# Editing a minibinder against TsaE

The target is the tRNA threonylcarbamoyladenosine biosynthesis protein TsaE from Clostridia.

Target sequence: MREIRTYSEKETEQLGKKIGKLAWPGMIILLRGDLGTGKTVLTRGIARGLGIDEPITSPTYTLLHQYIGRLPLYHFDIYRLTDPEEMYDLDYEEFFYGQGVSVVEWPERMEDLGPHEYLEIRIGKNLDHEGEERIIRIKPVGEEYKKFAKDLMDI

Starting minibinder sequence: SEEEEYKKALRKIKKQIKEFIRAAKEYPEYFKNPNVEDFIKRRLRNLAYFKAKRFGFSEEIEEELFQEALEIYKELKQ

In silico complex, binder last:
């Protein structure tokens, strides 16, 4: 697990851009953190790293937005999920195990339907720094994700 | 029926295999690792597992689905 501190939305977005530039087909990213911590800012960064210039908004009501860059970006926000089996209505396994990059906000709502290998990113606020500092913890799960996390930190 | 759900699952897995092979050819730098075969096989194992969980397949049927997915992969990668 690695820890990164950012001190502005611009810095959080730049981290996302590094992730998007390094992303490979079928990558699954799980974003954890409370409302307002910057999950969508990080996702916008990832989109920019994939060459996507469209506005990025969280799909809280629609559950999934799709974008086309050098890889497809599948942005899930499953905050409203009340039963994990609702994921089947999305055919979510076709996105997770396809060729795009999946970014999932509120992944705990999936329970045991969640992936076995992934990059977990947890974003928290540090109130000691006027509320602008973010503490971002990156936990790779699986061999390919461990290599990715190492490459990310070497940039 | 269970047979119809199995055929649907396998058809969807075949589509995903085709798309993944195409993407892997377009991004060879990441997939030059000699273990790329193991990565693809683990994804196929996960696909069979989650499809079996979705449709209530037994462990025997899940394994059959995985083995058929492997055969499709072997055919298409040639």
């Amino acid at each position: 697990m690695r820890e990164i501190r950012t001190y502005s939305e611009k810095e959080t977005e730049q981290l996302g851009k590094k992730i998007g530039k390094l992303a490979w087909p079928g990558m699954i990213i799980l974003l954890r953190g409370d409302l307002g911590t910057g999950k969508t800012v990080l996702t916008r960064g990832i989109a920019r790293g994939l060459g996507i210039d469209e506005p990025i908004t969280s799909p809280t009501y629609t559950l999934l937005h799709q974008y086309i860059g050098r890889l497809p970006l599948y942005h899930f926000d499953i905050y409203r999920l009340t039963d994990p089996e609702e994921m089947y209505d999305l055919d979510y396994e076709e996105f997770f195990y396809g060729q795009g990059v999946s970014v999932v906000e509120w992944p705990e709502r999936m329970e045991d339907l969640g992936p076995h290998e992934y990059l977990e990113i947890r974003i928290g606020k540090n109130l000691d720094h006027e509320g602008e500092e973010r503490i971002i913890r990156i936990k790779p799960v699986g061999e390919e994700y461990k290599k990715f996390a190492k490459d990310l930190m070497d940039i | 029926s269970e047979e119809e759900e199995y055929k649907k699952a396998l058809r969807k897995i075949k589509k995903q295999i085709k798309e993944f092979i195409r993407a892997a050819k377009e991004y060879p730098e990441y997939f030059k690792n000699p273990n790329v075969e193991d990565f693809i096989k683990r994804r196929l194992r996960n696909l069979a597992y989650f499809k079996a969980k979705r449709f209530g397949f037994s462990e025997e049927i899940e394994e059959e689905l995985f083995q058929e997915a492997l055969e499709i992969y072997k055919e298409l990668k040639q």

Every structure and outcome here is computed, and none is measured in an experiment.

## Around the target's Trp24 and Pro25

Q: Is the binder predicted to bind worse after F20W than the current lead, which is the starting design?

A: Yes, far worse. Phe20, in the binder's first helix, rests against the target's Pro25. With tryptophan there, the complex cannot be placed reliably. The double ring may be too bulky for the space, so Phe20 stays.

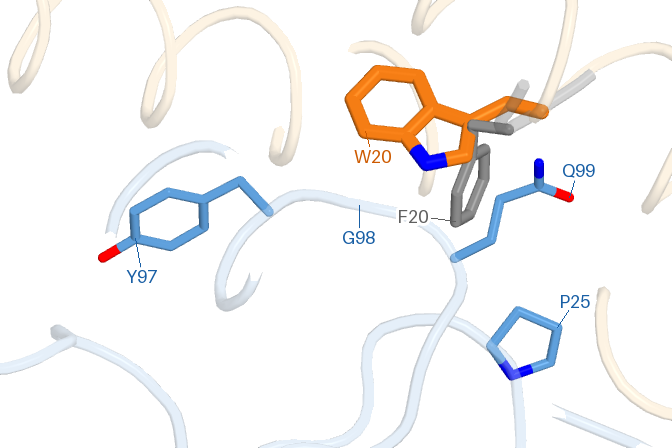
F20W beside the target's Pro25, Tyr97, Gly98 and Gln99, with the old side chain gray, the new one orange and target residues blue. Each close-up shows one of several predicted models, with close polar atoms joined by dashes; some don't hold up in repeat predictions, and the text doesn't count them.

Q: Does F39H make for a better or a worse binder in the prediction?

A: A much worse one, and the edit is dropped. Phe39, in the binder's second helix, lies against the target's Trp24 and Glu144. Histidine leaves no dependable arrangement of the two proteins. Its smaller, more polar ring probably covers Trp24 less well.

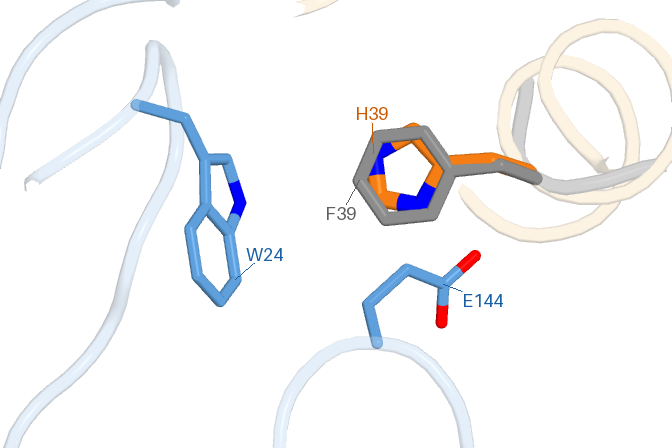
F39H with the target's Trp24 and Glu144.

Q: Quick check on F39L: predicted gain, loss or wash?

A: A large loss. Leucine keeps this binder position hydrophobic, yet it too gives no trustworthy complex. Together with the histidine result, this suggests that the target's Trp24 needs a broad, nonpolar ring beside it. Phe39 stays.

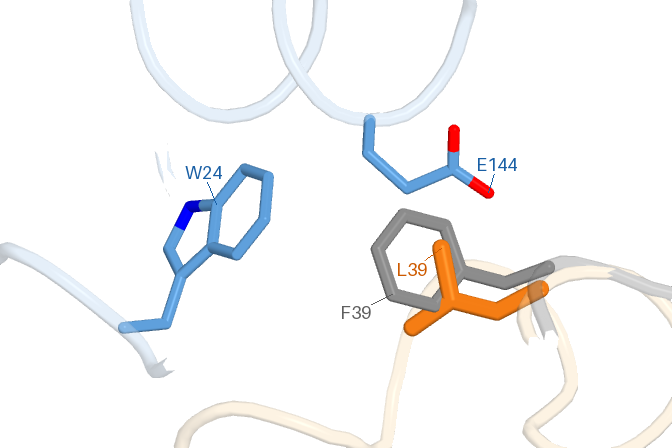
F39L laid onto the earlier design's pose, with the target's Trp24 and Glu144.

Q: Is binding expected to be weaker after Y30L+N33Y than in the current lead?

A: No, it is stronger, and this design becomes the current lead. Both edits lie in the binder's loop between the helices. Tyr30 touches the target's Trp24, while Leu30 also reaches Pro25 and Arg70. Asn33 only grazes the target's Lys147, whereas Tyr33 lies against Trp24, Lys147 and Asp151 and hydrogen-bonds to Asp151. Broader coverage plausibly helps, though neither edit is tested alone.

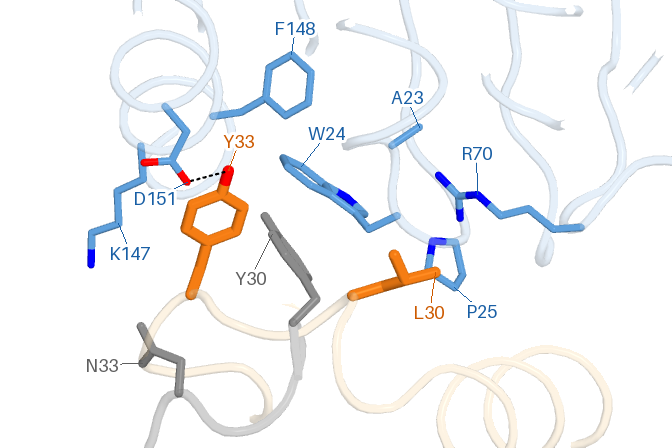
Y30L+N33Y with the target's Trp24, Pro25, Arg70, Lys147 and Asp151.

Q: Would you expect F20Y to give a better or a worse binder?

A: Neither; predicted binding stays comparable, so Phe20 remains. Tyr20 trades contact with the target's Pro25 for Tyr97 and Gly98, and hydrogen-bonds to the Tyr97 backbone. Meanwhile, the binder's Gln16 loses its bond to that backbone, so the changes may cancel. The site seems to accept an added hydroxyl more readily than tryptophan's second ring.

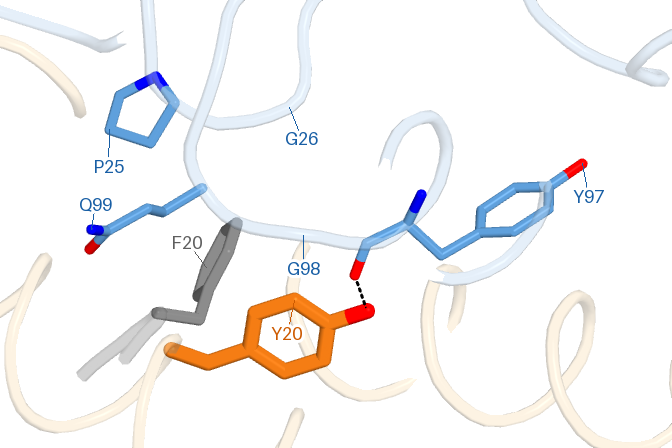
F20Y with the target's Pro25, Gly26, Tyr97, Gly98 and Gln99.

## The second helix and the loop before it

Q: How does F50H come out in the model: gain, loss or wash?

A: A gain, making this the current lead. Phe50, in the binder's second helix, sits against the target's Tyr97, Leu113 and His116. His50 keeps the first two, adds contact with Tyr88 and Glu93, and hydrogen-bonds to Tyr88 and Tyr92. A ring with polar nitrogens appears to suit this tyrosine-rich patch, even though the binder's Leu30 and Phe31 slip away from the target's Pro25.

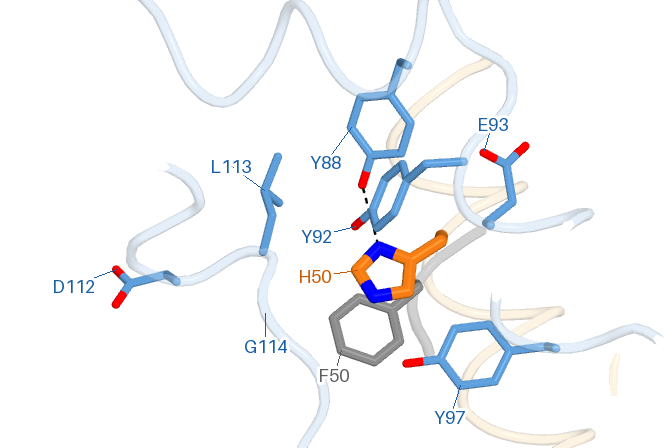
F50H with the target's Tyr88, Tyr92, Glu93, Tyr97 and Leu113.

Q: Does F31Y leave predicted binding worse than the current lead's?

A: Yes, it is worse, and the edit is set aside. The binder's loop residue Phe31 now has no lasting hold on the target, and Tyr31 reaches the target's Pro25. However, the binder's Tyr27 loses Pro25, its Phe39 loses Glu117, and its Lys12 loses a salt bridge to Glu94. These shifts may outweigh the new contact.

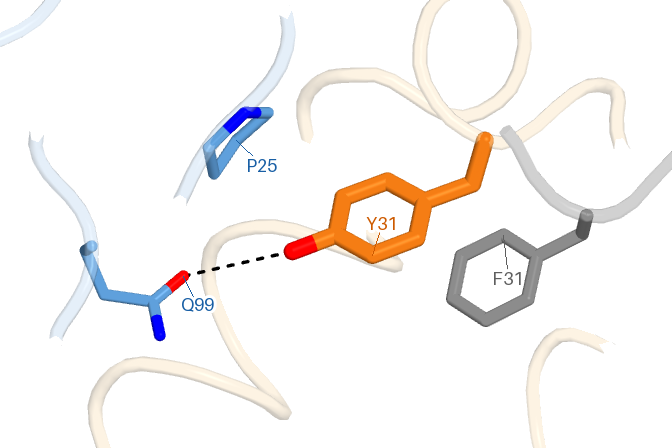
F31Y with the target's Pro25 and Gln99.

Q: Could you assess whether E19A+A24F+F31Y+R43K makes a better or a worse binder?

A: A better one, by prediction, and all four edits enter the current lead. In the binder's first helix, Ala19 keeps Glu19's contact with the target's Gln99, and Phe24 settles against Pro25, which Ala24 hardly reaches. The binder's Tyr31 now meets the target's Trp24 and Pro25 and hydrogen-bonds to Arg70.

In the second helix, Lys43 keeps Arg43's hydrogen bonds to the target's backbone at Gly26 and Phe96, but not at Gly98. More ring surface around Pro25 may help, but no single edit can take the credit.

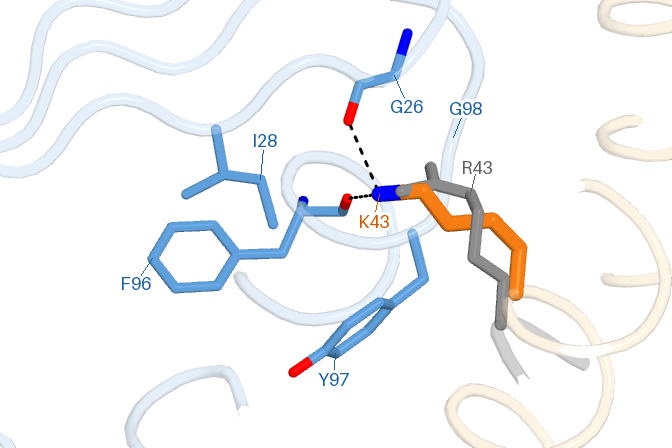
R43K with the target's Gly26, Phe96, Tyr97 and Gly98.

## Around the target's Tyr97 and its acidic neighbours

Q: Is R42N+H50N a computed gain, loss or wash?

A: A large loss, with no reliable complex, so both edits are discarded. The binder's Arg42 forms salt bridges with the target's Glu117 and Glu144, which a short, neutral asparagine cannot do. Asn50 can still hydrogen-bond but lacks the ring that His50 sets against the target's Tyr88 and Tyr97. Either change could be responsible.

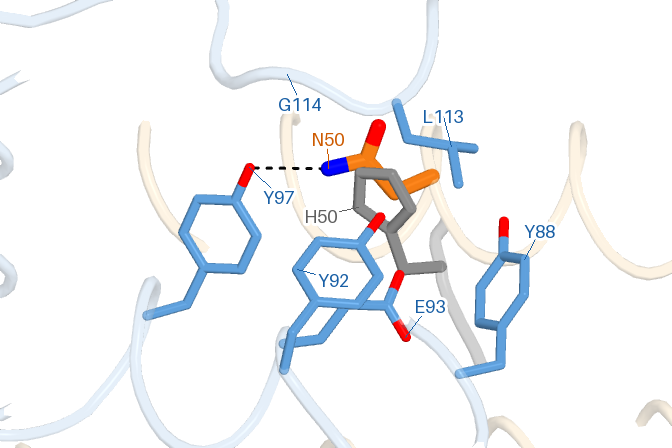
H50N with the target's Tyr88, Tyr92, Glu93 and Tyr97.

Q: Is the binder modelled as weaker after N46E than the current lead?

A: Yes, it is weaker, so Asn46 stays. In the binder's second helix, Asn46 touches the target's Tyr97. The longer Glu46 keeps that contact and hydrogen-bonds to His116. Nearby, the binder's His50 gains a bond to Tyr97 but stops resting against Tyr88. The contacts do not clearly explain the decline.

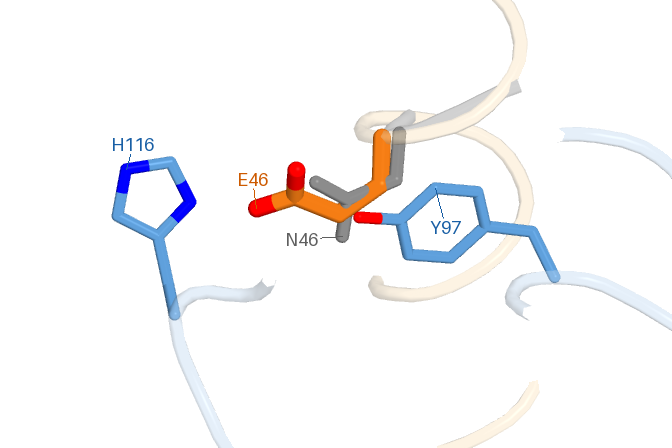
N46E with the target's Tyr97 and His116.

Q: Which way does L47F+K53M move predicted binding, better or worse?

A: Far worse, and neither second-helix edit is kept. Leu47 touches the target's Glu93 and Tyr97, while Phe47 holds only Tyr97. Lys53 forms a salt bridge with the target's Asp112 and leans on Leu113, but neutral Met53 merely brushes them. The binder's His50 also loses Tyr88 and Glu93. Crowding and lost charge pairing are both plausible causes.

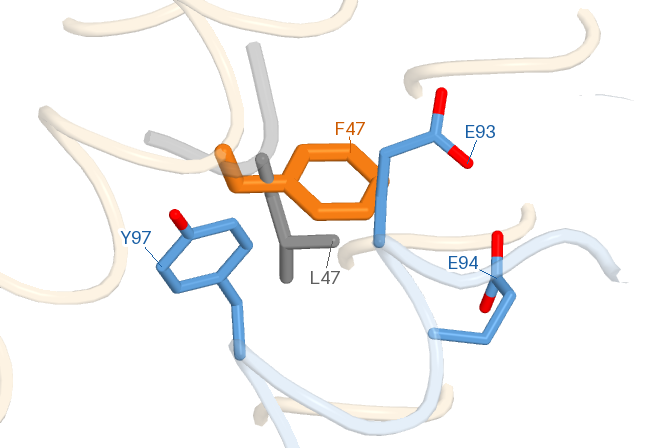
L47F with the target's Glu93, Glu94 and Tyr97.

## Across both helices and the loop

Q: What is the prediction for Q16K+L30E: gain, loss or wash?

A: A large loss, leaving the current lead unchanged. In the binder's first helix, Gln16 hydrogen-bonds to the target's Glu94, and in the loop Leu30 touches the target's Arg70. Neither replacement keeps a consistent contact, and the binder's Lys12 also loses Glu94. Opposite charges alone seem insufficient to hold these spots together.

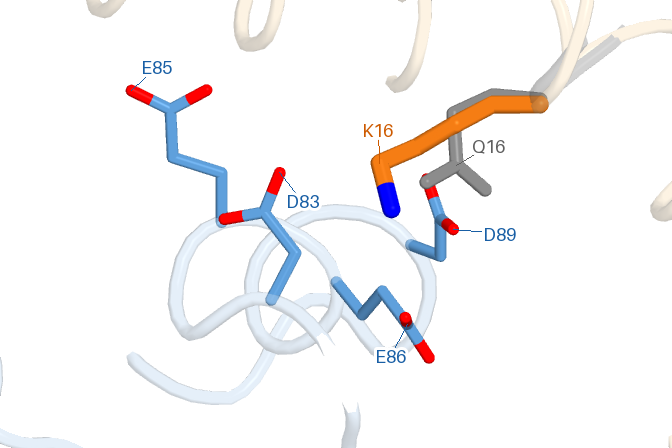
Q16K with the old binder laid onto the new pose, showing the target's Asp83, Glu85, Glu86 and Asp89.

Q: Is A23H+K53E expected to bind worse than the current lead?

A: Yes, far worse, with no credible arrangement, and both edits are dropped. The binder's small Ala23 fits against the target's Pro25, where histidine may be crowded. Glu53 replaces the lysine paired with the target's Asp112, which probably turns attraction into repulsion. The two effects cannot be separated.

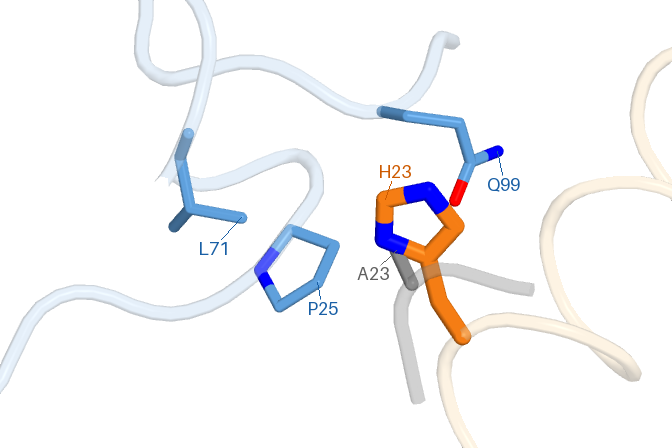
A23H with the target's Pro25, Leu71 and Gln99.

Q: Should F24Y+L47I yield a better or a worse binder?

A: A much worse one in the model, which cannot settle the complex, so neither edit is kept. Tyr24 adds a hydroxyl to the binder ring that meets the target's Pro25. Ile47 moves a branch closer to the helix backbone, where Leu47 meets the target's Glu93 and Tyr97. Either site may be sensitive to small changes in shape.

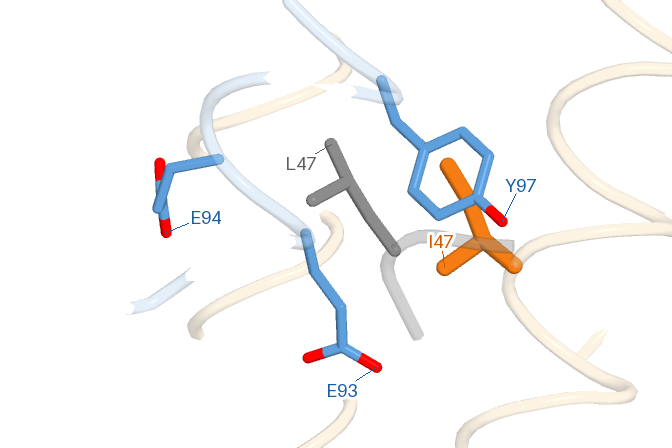
L47I with the target's Glu93, Glu94 and Tyr97.

Q: Quick check on Y31A: modelled gain, loss or wash?

A: A wash, and Tyr31 stays. Alanine gives up this binder residue's contacts with the target's Trp24 and Pro25, along with its hydrogen bond to Arg70. The binder's Pro34 also leaves the target's Glu144. Tyr31 therefore seems dispensable here, however well connected it looks.

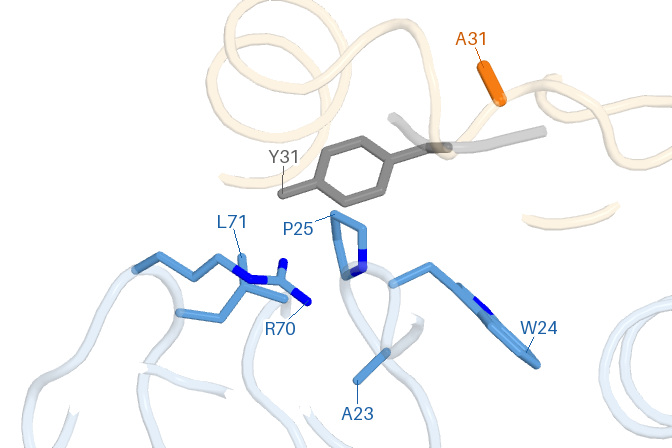
Y31A with the target's Trp24, Pro25 and Arg70.

Q: Does Q16E+K51M lower predicted binding relative to the current lead?

A: Yes, greatly, and with no dependable complex both edits are discarded. Glu16 puts a negative charge where the binder's Gln16 bonds to the target's Glu94. Met51 removes the second-helix lysine that forms salt bridges with the target's Glu93 and Glu94. Both probably worsen the charge match, in unknown proportion.

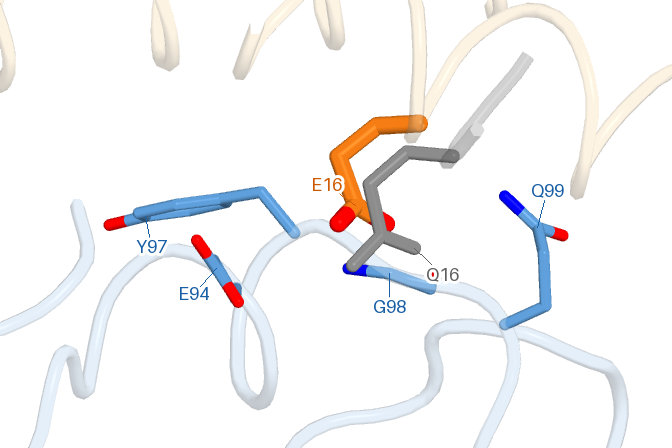
Q16E with the target's Glu94, Tyr97, Gly98 and Gln99.

Q: Is the binder better or worse with A23K+F39R+H50R+K53R, as computed?

A: Far worse, with no reliable placement, and nothing carries forward. Long, charged side chains replace the binder's Ala23 by the target's Pro25, its Phe39 by Trp24 and Gly26, and its His50 among the tyrosines. Arg53 preserves the charge facing the target's Asp112. Losing Phe39 is a reasonable suspect given the earlier designs, but this one isolates nothing.

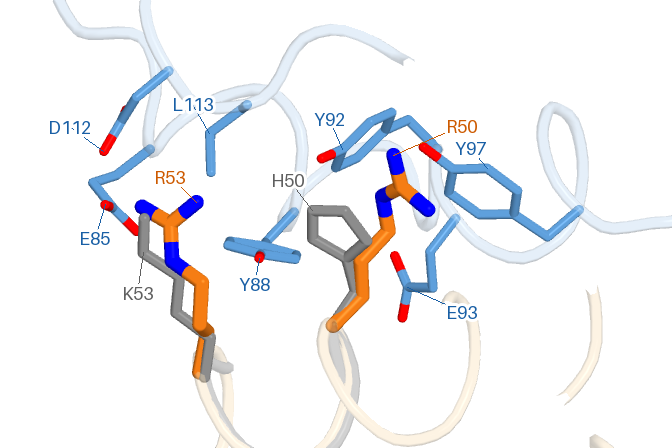
H50R+K53R laid onto the earlier design's pose, with the target's Tyr88, Tyr92, Tyr97 and Asp112.

Q: And Q16L+N46E: predicted gain, loss or wash?

A: A gain, and this design becomes the current lead. The binder's Leu16 rests against the target's Glu94 in place of Gln16's hydrogen bonds. Glu46 extends Asn46's contact with the target's Tyr97 to Pro115 and His116, hydrogen-bonding to Tyr97 and the His116 backbone. The binder's His50 exchanges its bond to Tyr88 for one to Tyr97.

N46E alone lowers predicted binding in the same lead, so Q16L makes the difference in this pairing, perhaps by seating the first helix better. Leu16 is never tested without Glu46.

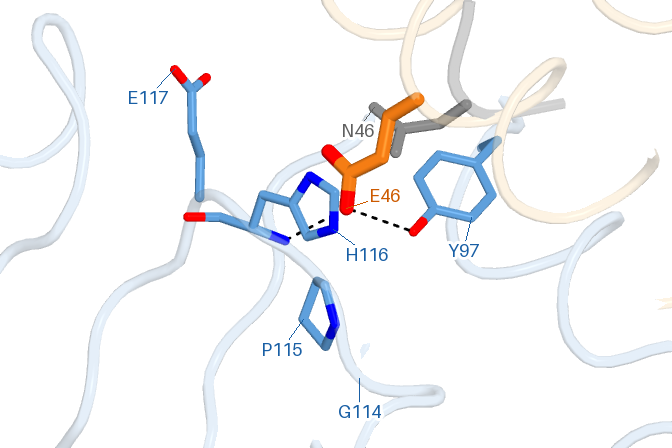
N46E with the target's Tyr97, Pro115, His116 and Glu117.

## The whole interface

The best design carries Q16L+E19A+A24F+Y30L+F31Y+N33Y+R43K+N46E+F50H. It is predicted to bind far better than the starting design, with a confidently modelled interface.

Final sequence: SEEEEYKKALRKIKKLIKAFIRAFKEYPELYKYPNVEDFIKRKLRELAYHKAKRFGFSEEIEEELFQEALEIYKELKQ

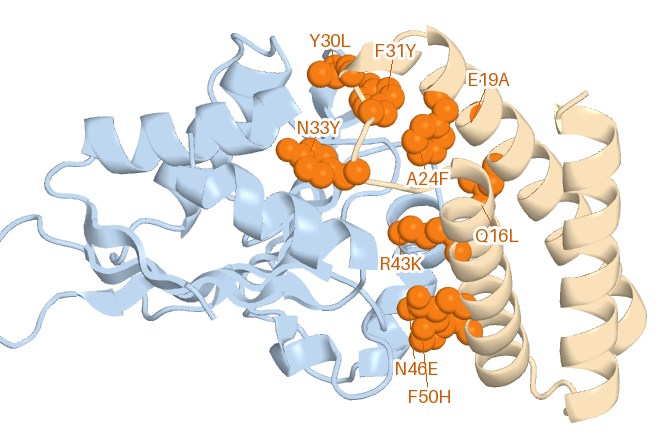
The final complex, with the target pale blue, the binder pale orange and side chains that differ from the start as orange spheres.

Q: What does this target want from a binder?

A: The predictions favor hydrophobic cover over the target's Trp24 and Pro25. The clearest needs are phenylalanine at binder position 39 and phenylalanine or tyrosine at 20. The binder's Ala23, Phe24, Leu30 and Tyr33 complete this patch, though they are tested only in combinations, while Tyr31 appears optional.

Around the target's Tyr97, the predictions favor the binder's polar His50 ring, alongside Leu47 and a basic residue at 43 that bonds to the target's backbone. Glu46 is favored only together with Leu16. The binder's positively charged Arg42, Lys51, Lys53 and Arg54 pair with the target's surrounding acidic residues and look worth keeping.

The predictions argue against tryptophan at binder position 20 and histidine or leucine at 39. Less certainly, since the evidence comes from combined edits, they disfavor bulk at 23, charge at 16, replacing Leu47, and removing the positive charge at 42, 51 or 53.